# Mutating a minibinder against a bacterial NTF2 family protein

The target is a bacterial nuclear transport factor 2 (NTF2) family protein.

Target sequence: MKVRIAVLVLALAWPAGLNAQEAADSAGITQAALDYIEGWYEGNADRMTRALHPDLVKRIVADRDGSSRIQGMTAEQLIAYTAGGGGSRTPAEKRRAEVKILDVFGNAASVRVDAAEWIDYLQIGKVDGEWKILNVLWEFRPEVKAKMMERQKQAED

Starting binder sequence: DDEEENREELRKMFEVFKKILEKKLKDVSDEEKRRAVRRFERAFEEIMEELEDDDVDDEEAFFYLFLMMFRIVEEAHEEPKRRRRRRRR

Folding the sequences together gives this model.
Amino acid sequence: MKVRIAVLVLALAWPAGLNAQEAADSAGITQAALDYIEGWYEGNADRMTRALHPDLVKRIVADRDGSSRIQGMTAEQLIAYTAGGGGSRTPAEKRRAEVKILDVFGNAASVRVDAAEWIDYLQIGKVDGEWKILNVLWEFRPEVKAKMMERQKQAED
Amino acid sequence: DDEEENREELRKMFEVFKKILEKKLKDVSDEEKRRAVRRFERAFEEIMEELEDDDVDDEEAFFYLFLMMFRIVEEAHEEPKRRRRRRRR
């Protein structure tokens, strides 16, 4: 008679070596990133406000006519875009909110968010015991970027 | 209906973009600011017409206006220098 052992596979998200404080920090970092990207899609200004440090700077490198520009926004502006439903225009079936902690060191964390139309690189800091997004560097997905740049050229012509 | 509601929401978002554009242009002349606003209003009218004709969807129109806001701000900061170069010919 053969004995068969059923193996239950548990999906574990915790990096090796995490202690209770590291798990709590990972949860806080993840929550800030989710409040940011889910708040964006929901049009939820309160959720976005909780995610951001008031001094946030969000920047993208934009190339035009052989040179680069830095386009930036503040926390206040990102909250206003969120309240205006900027992310809610993304169809629900296309929405992505995949959060990956890249590294944590003390009060600093580097996080990647895969959104529907772009990738965010977040720098999240622990400020007065709360994890808040301090910096965002982001980039459109190539196909989205190409489409938008072509649209802009046509509108100017 | 959903299409009319979406267009009205995009118009409200355009007003938000306009306020932000004006704030980003606080250090250019009132004349350059007015030119930038008029250009942005024309861009809005054009993309809304394309949206009504089903040539673009609501998401595309939003991102077009978002990127156009930045482009108009950048060029408004460049326009005084470009005009001075033309006058110095």
């Amino acid at each position: 008679m053969k004995v068969r052992i059923a193996v239950l596979v548990l999906a574990l998200a915790w990096p090796a070596g995490l202690n209770a404080q590291e798990a709590a920090d990972s949860a806080g970092i993840t929550q800030a990133a989710l409040d940011y990207i889910e708040g964006w899609y929901e049009g939820n200004a309160d959720r976005m406000t909780r995610a951001l440090h008031p001094d946030l700077v969000k920047r993208i490198v934009a190339d035009r006519d052989g040179s680069s520009r830095i386009q930036g926004m503040t926390a206040e502006q990102l909250i206003a875009y969120t309240a205006g439903g900027g992310g809610s225009r993304t169809p629900a079936e296309k929405r992505r909110a995949e959060v990956k902690i890249l590294d944590v060191f003390g009060n600093a964390a580097s996080v990647r968010v895969d959104a529907a139309e772009w990738i965010d690189y977040l720098q999240i800091g622990k400020v007065d015991g709360e994890w808040k997004i301090l910096n965002v560097l982001w980039e459109f997905r190539p196909e989205v970027k190409a489409k938008m740049m072509e649209r802009q050229k046509q509108a100017e012509d | 209906d959903d299409e009319e509601e979406n267009r009205e929401e995009l118009r409200k978002m355009f007003e938000v973009f306009k306020k932000i554009l004006e704030k980003k242009l606080k250090d250019v002349s009132d004349e350059e600011k007015r030119r930038a606003v008029r250009r942005f209003e024309r861009a809005f009218e054009e993309i809304m017409e394309e949206l009504e004709d089903d040539d673009v969807d609501d998401e595309e129109a939003f991102f077009y206006l978002f990127l156009m806001m930045f482009r108009i701000v950048e060029e408004a900061h460049e326009e005084p220098k470009r005009r001075r170069r033309r006058r110095r010919r």

All structures and outcomes here are computed, so they describe the predicted quality of an interface and rest on no experiment.

## Round 1: E9Q + E74M

E9Q + E74M scores far below the starting design, which remains the incumbent, the best design so far. Binder E9, in helix 1, hydrogen-bonds through its backbone to target R89. Binder E74, in helix 3, forms a salt bridge with target R64, lies against R69 and hydrogen-bonds to Q71.

The mutant cannot be placed reliably on the target. Methionine lacks the carboxylate behind the polar contacts of E74, which makes that mutation a plausible cause, but the two are not tested separately.

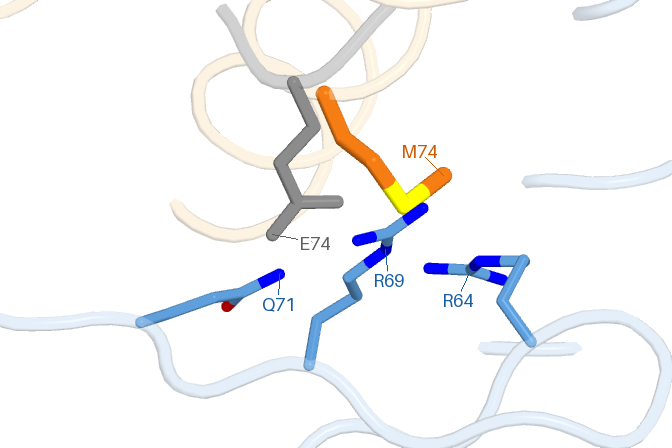
E74M is shown with the old side chain in gray, the new one in orange, and target R64, R69 and Q71 in blue. Dashes in these pictures mark polar contacts in a single prediction; only those that persist from model to model count as bonds in the text.

## Round 2: E9Q + F66K

Pairing E9Q + F66K gives a large predicted loss. Binder F66, in helix 3, rests against target M73, Y81 and W138, and the mutant has no dependable bound structure. Burying a charged lysine among these largely nonpolar side chains is probably costly. However, E9Q is common to this round and the first, so it could contribute to both losses.

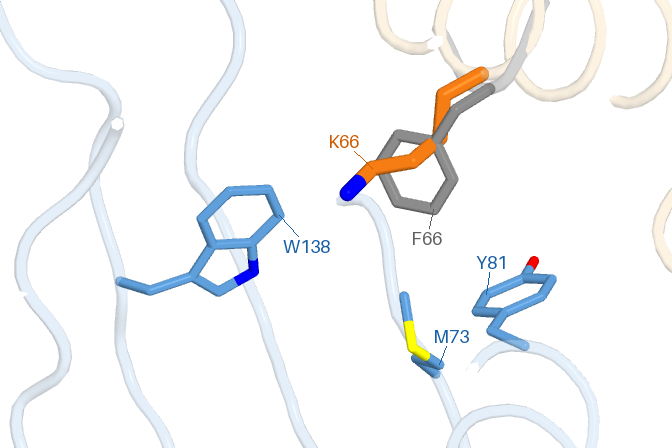
F66K appears beside target M73, Y81 and W138.

## Round 3: E75G

E75G is inferior to the incumbent by the score. Binder E75, in helix 3, lies against target R64 and forms a salt bridge with it. Glycine makes no lasting contact, and the bridge from binder E78 to R64 also disappears. The likely cost is poorer charge pairing around this arginine, though glycine may also loosen the helix.

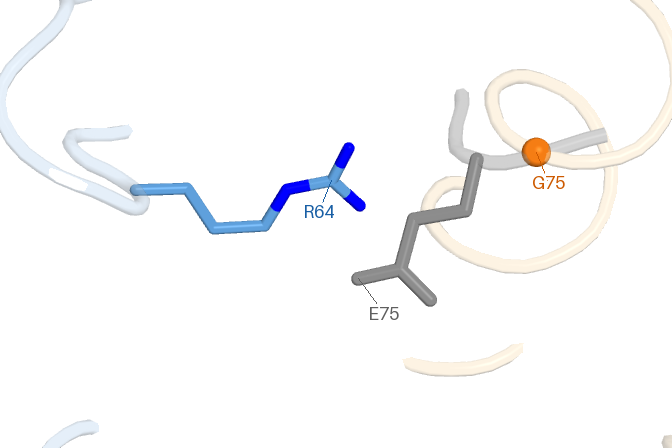
E75G is shown with target R64.

## Round 4: R39Y + D58E

R39Y + D58E is expected to hurt. Binder R39, in helix 2, only grazes target E156, and tyrosine there finds no steady partner. In helix 3, binder residue 58 sits against target R89 whether it is aspartate or glutamate. These small differences do not explain the loss or show which mutation is responsible.

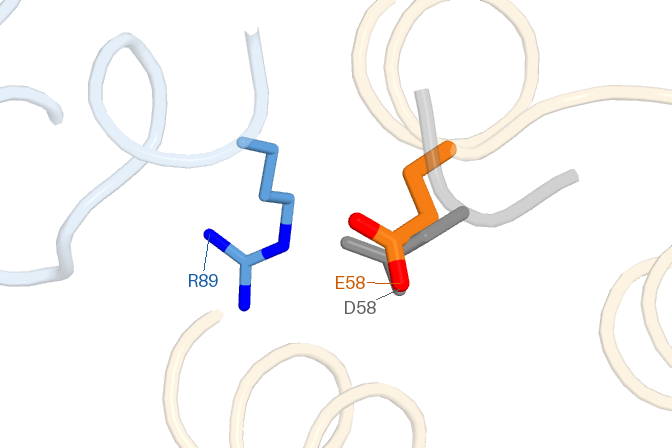
D58E is drawn next to target R89.

## Round 5: E46K + E74R

With E46K + E74R, the design scores far below the incumbent. Binder E46, in helix 2, just brushes target A155, whereas E74 engages target R64, R69 and Q71. No trustworthy placement emerges for the mutant.

Both mutations reverse a charge, but E74R would put a positive group beside two target arginines, so repulsion is a reasonable inference. Together with round 1, this suggests a preference for an acid at position 74, although neither round isolates it.

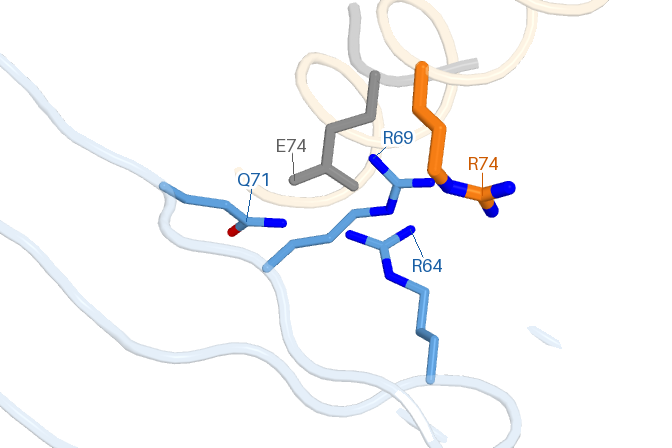
E74R is shown among target R64, R69 and Q71.

## Round 6: M13A + I47L

M13A + I47L is predicted to be very harmful. Binder M13, in helix 1, covers target Y81 and G84, while binder I47, in helix 2, leans on target R151. The mutant's position on the target is too uncertain to read contacts from. Alanine removes most of a nonpolar side chain, and leucine keeps the size of isoleucine but shifts its branch. The truncation looks more disruptive, but either could matter.

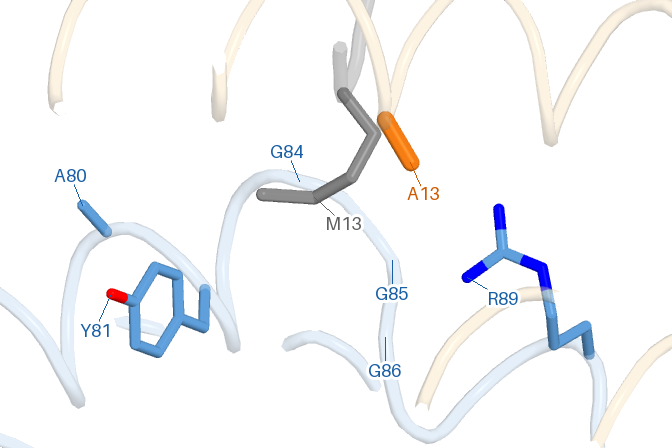
M13A appears with target A80, Y81, G84, G85, G86 and R89.

## Round 7: E5K

E5K scores above the starting design and is carried forward in the new incumbent. Neither glutamate nor lysine at this helix 1 position holds a steady contact with the target, so the contacts do not explain the gain. One possibility is that lysine eases repulsion within the binder's very acidic N-terminus.

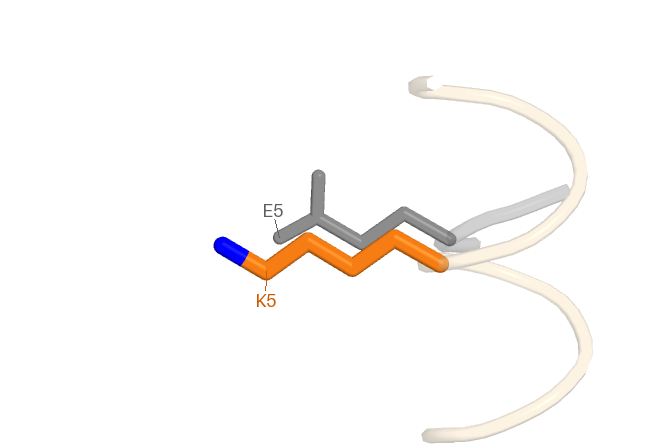
E5K is shown with no target residue close enough to draw.

## Round 8: E9V + K12R

Adding E9V + K12R brings a predicted gain, and both mutations join E5K in the incumbent. Binder position 9 gives up its backbone hydrogen bond to target R89, and valine only skims G84, G85 and R89. Binder K12 has no stable target contact, but R12 lies against target G84 and hydrogen-bonds to its backbone.

Further along helix 1, M13 gains contact with target G86, and V16 with A80 and Y81. Elsewhere, binder E60 loses its salt bridge to target K147, while E74 and E75 lose their packing against R69 and R64, respectively.

Glycines leave the target's backbone accessible, which may suit both a long hydrogen-bond donor and a compact nonpolar neighbor. Closer seating of helix 1 probably outweighs the lost contacts, with the credit belonging to the pair.

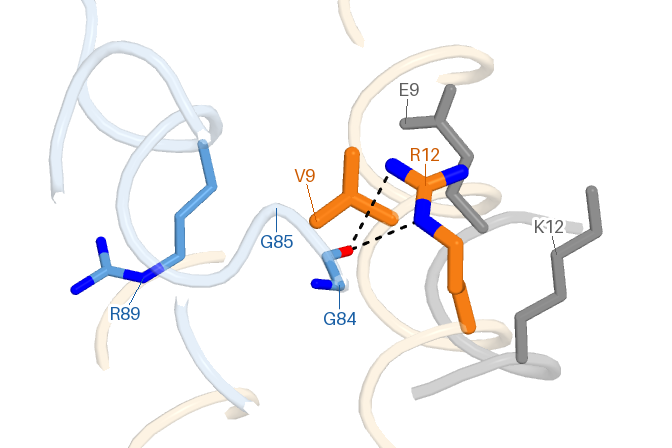
E9V + K12R is shown with target G84, G85 and R89.

## Round 9: R71A

R71A scores below the incumbent. Binder R71, in helix 3, lies against target R64, bringing two positive charges close together. Alanine removes that pairing and still touches R64, while binder V9 gains contact with target G85 and E74 with R69.

These contacts do not account for the loss. An apparently unfavorable pair of charges is therefore not enough to show that a residue is dispensable.

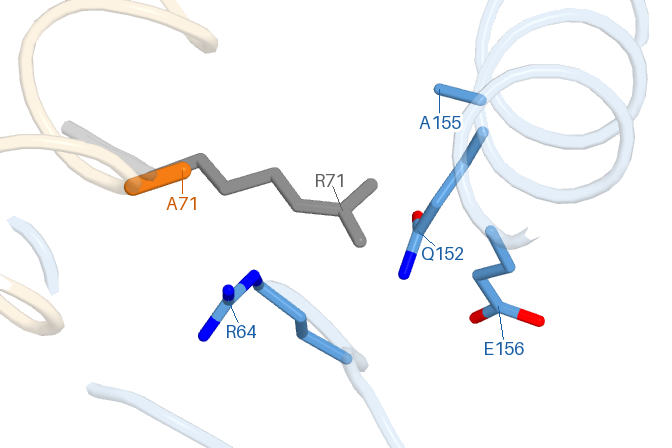
R71A is drawn with target R64, Q152, A155 and E156.

## Round 10: F63A

F63A is expected to hurt badly. From helix 3, binder F63 reaches target R89, E117, W118, F140 and M148, and alanine retains only M148. Binder E60 also loses touch with M148, although V9 picks up target G85 and E75 settles against R64.

Because this mutation stands alone, the loss can be assigned to position 63. The phenyl ring probably fills a partly aromatic pocket that a methyl group leaves mostly empty.

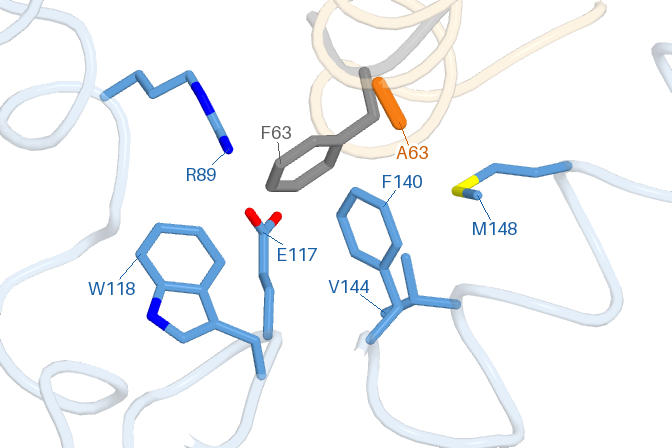
F63A appears among target R89, E117, W118, F140, V144 and M148.

## Round 11: V16I

V16I is predicted to be harmless, scoring about level with the incumbent, which keeps valine. Either side chain at this helix 1 position rests on target A80 and Y81, and the mutant adds a contact between binder V9 and target G85. The site seems to have room for an extra carbon without rewarding it.

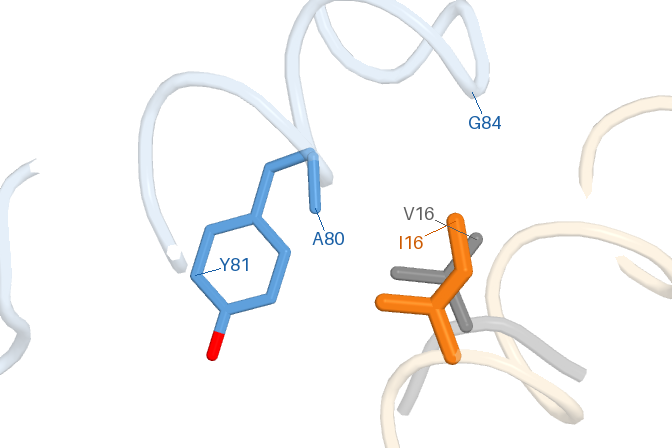
V16I is shown beside target A80, Y81 and G84.

## Round 12: F62R

By the score, F62R is far inferior to the incumbent. Binder F62, in helix 3, nestles against target W40, G86 and R89, and with arginine there the prediction settles on no reliable complex. The mutation trades an aromatic ring beside a tryptophan for a positive charge near an arginine. Lost nonpolar packing and repulsion could both contribute.

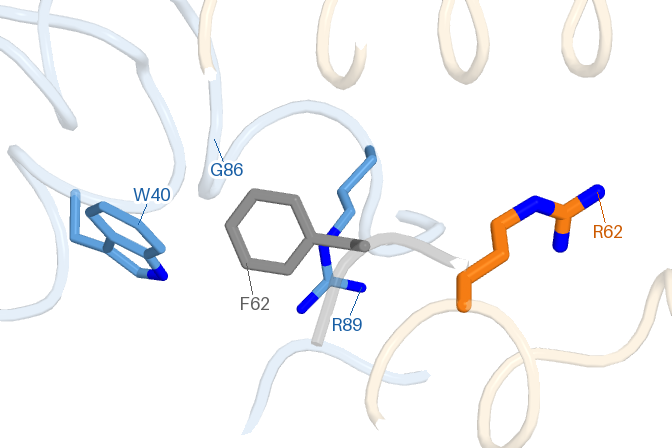
F62R is laid onto the earlier design's pose, with target W40, G86 and R89.

## Round 13: D58E + F62A

D58E + F62A produces a large predicted loss. In the incumbent, binder D58 now forms a salt bridge with target R89, close to where F62 meets W40 and G86. The mutant's binding geometry is unresolved.

D58E is compatible with a defined complex in round 4, on an earlier background, so suspicion falls mainly on F62A, without proof. Alanine adds no charge, and the simplest reading of this round and the previous one is that the ring itself matters.

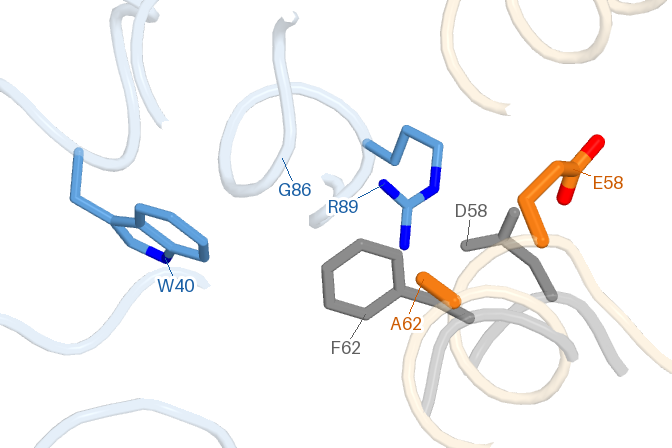
D58E + F62A is drawn with target W40, G86 and R89.

## Round 14: I20V

I20V is superior by the score and becomes part of the incumbent. In helix 1, valine touches the same target residues as isoleucine, Q77 and Y81. Meanwhile, binder V9 gains contact with target G85, and F66 loses contact with Y81.

The smaller side chain may let helix 1 sit more comfortably, but the contacts give no firm explanation. The V9 contact also appears in rounds 9 to 11 without any improvement.

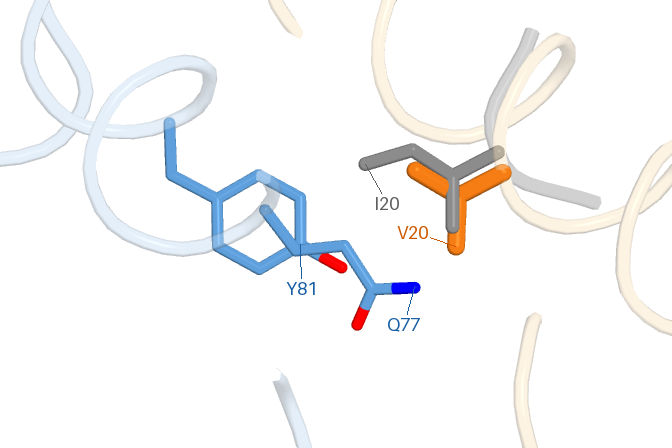
I20V appears next to target Q77 and Y81.

## Round 15: M13L

M13L is predicted to be harmful. Binder M13 spans target Y81, G84 and G86, whereas leucine touches G84, G85 and G86 but misses Y81. Binder F63 also loses its contact with target R89. Methionine's long, flexible chain seems able to cover the tyrosine and the glycines together in a way that branched leucine cannot. That reading also fits the loss with alanine in round 6.

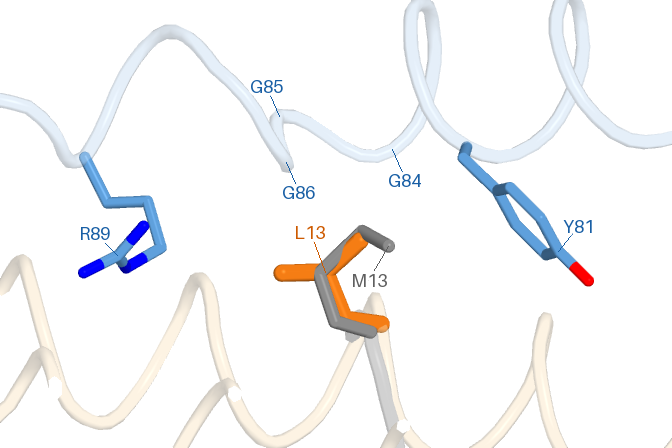
M13L is shown with target Y81, G84, G85, G86 and R89.

## Round 16: N6D + E60H

The N6D + E60H mutant scores below the incumbent. Binder N6, in helix 1, has only a glancing contact with target R89, while D6 hydrogen-bonds to it through the binder's backbone. In helix 3, H60 lies against target K147 and M148, as E60 does.

The surroundings change more. Target R89 gains a contact with binder V9 and a hydrogen bond to the backbone of D58, but parts from F62 and F63. Binder E59 picks up target P91 and loses its salt bridge to K147. The lost ring packing and charge pairing may outweigh the additions, though neither mutation can be singled out.

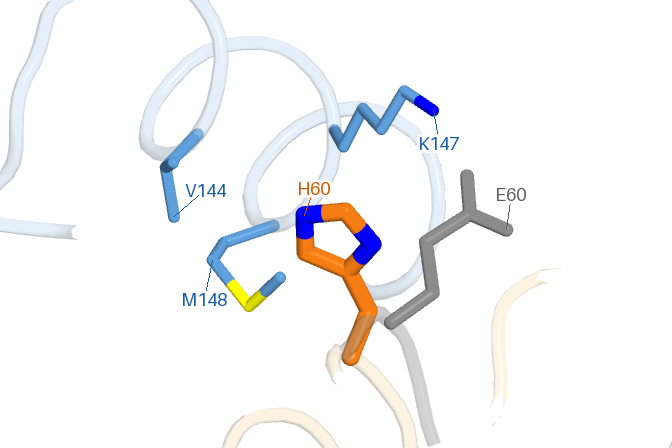
E60H is drawn beside target V144, K147 and M148.

## Round 17: Y64F + F70N

Y64F + F70N is expected to hurt considerably. Both positions lie in helix 3. Binder F64 keeps the tyrosine's contact with target R151 and adds A155. Binder F70 covers target Q71 and G72, but asparagine reaches only Q71.

Binder V56 now touches target R151, the backbone of D55 hydrogen-bonds to that arginine, and D57 approaches the like-charged target E117. In helix 1, V9 leaves target G85, and R12 loses both its packing and its hydrogen bond at G84. Losing a flat ring over G72 may shift the binder, but the missing hydroxyl at position 64 could also play a part.

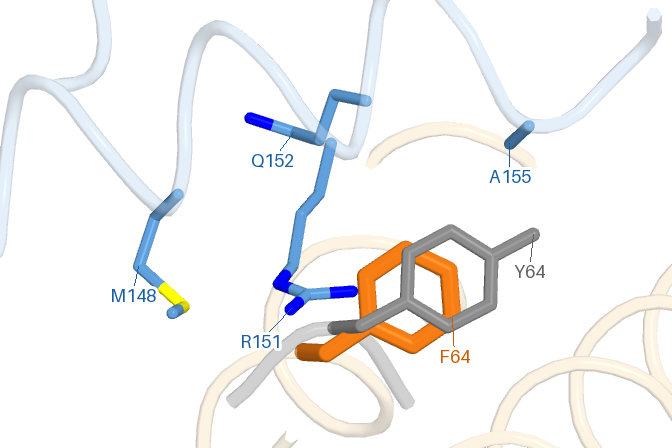
Y64F appears with target M148, R151, Q152 and A155.

## The final design

The best design overall is the incumbent from round 14, carrying E5K + E9V + K12R + I20V. It scores far above the starting design, and its interface is predicted with confidence.

Final binder sequence: DDEEKNREVLRRMFEVFKKVLEKKLKDVSDEEKRRAVRRFERAFEEIMEELEDDDVDDEEAFFYLFLMMFRIVEEAHEEPKRRRRRRRR

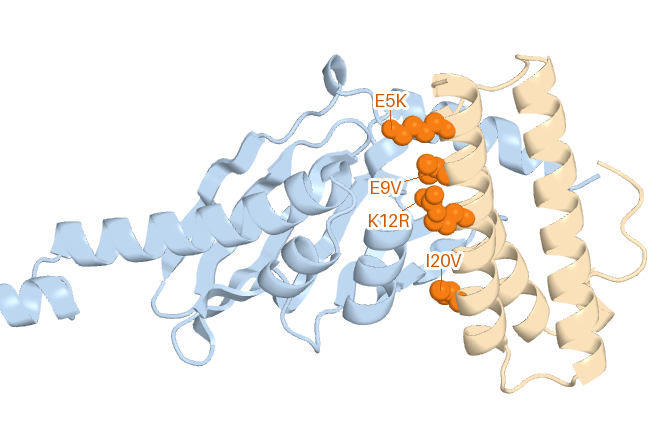
The whole final complex is shown with the target in pale blue, the binder in pale orange, and the side chains changed by E5K + E9V + K12R + I20V as orange spheres.

## What this target wants from a binder

The predictions favor an aromatic face on binder helix 3. The clearest case is F63, against target W118, F140 and M148, followed by F62 against W40, G86 and R89. Binder F66, on target M73 and W138, and F70, on Q71 and G72, also appear worth keeping, though their evidence comes from paired mutations.

Around this face, the favored design sets acids against the target's basic residues. Binder E74, E75 and E78 pair with target R64, and E74 and E78 also reach R69. Binder D57 and E59 pair with target K147 and E50 with R151, although these acids are never mutated. Arginine is preferred to alanine at binder position 71, despite its closeness to target R64.

Every retained mutation lies in helix 1. Along the target surface from Q77 to G86, the predictions favor flexible methionine at binder position 13, valine or isoleucine at 16 and the smaller valine at 20. They also favor V9 together with R12, which hydrogen-bonds to the backbone of target G84. Lysine at position 5 is predicted to help without a steady target contact.

The predictions argue against shrinking the central aromatic side chains or replacing them with charged ones, removing or reversing the negative charges facing target R64, and shortening the reach of binder M13 toward target Y81.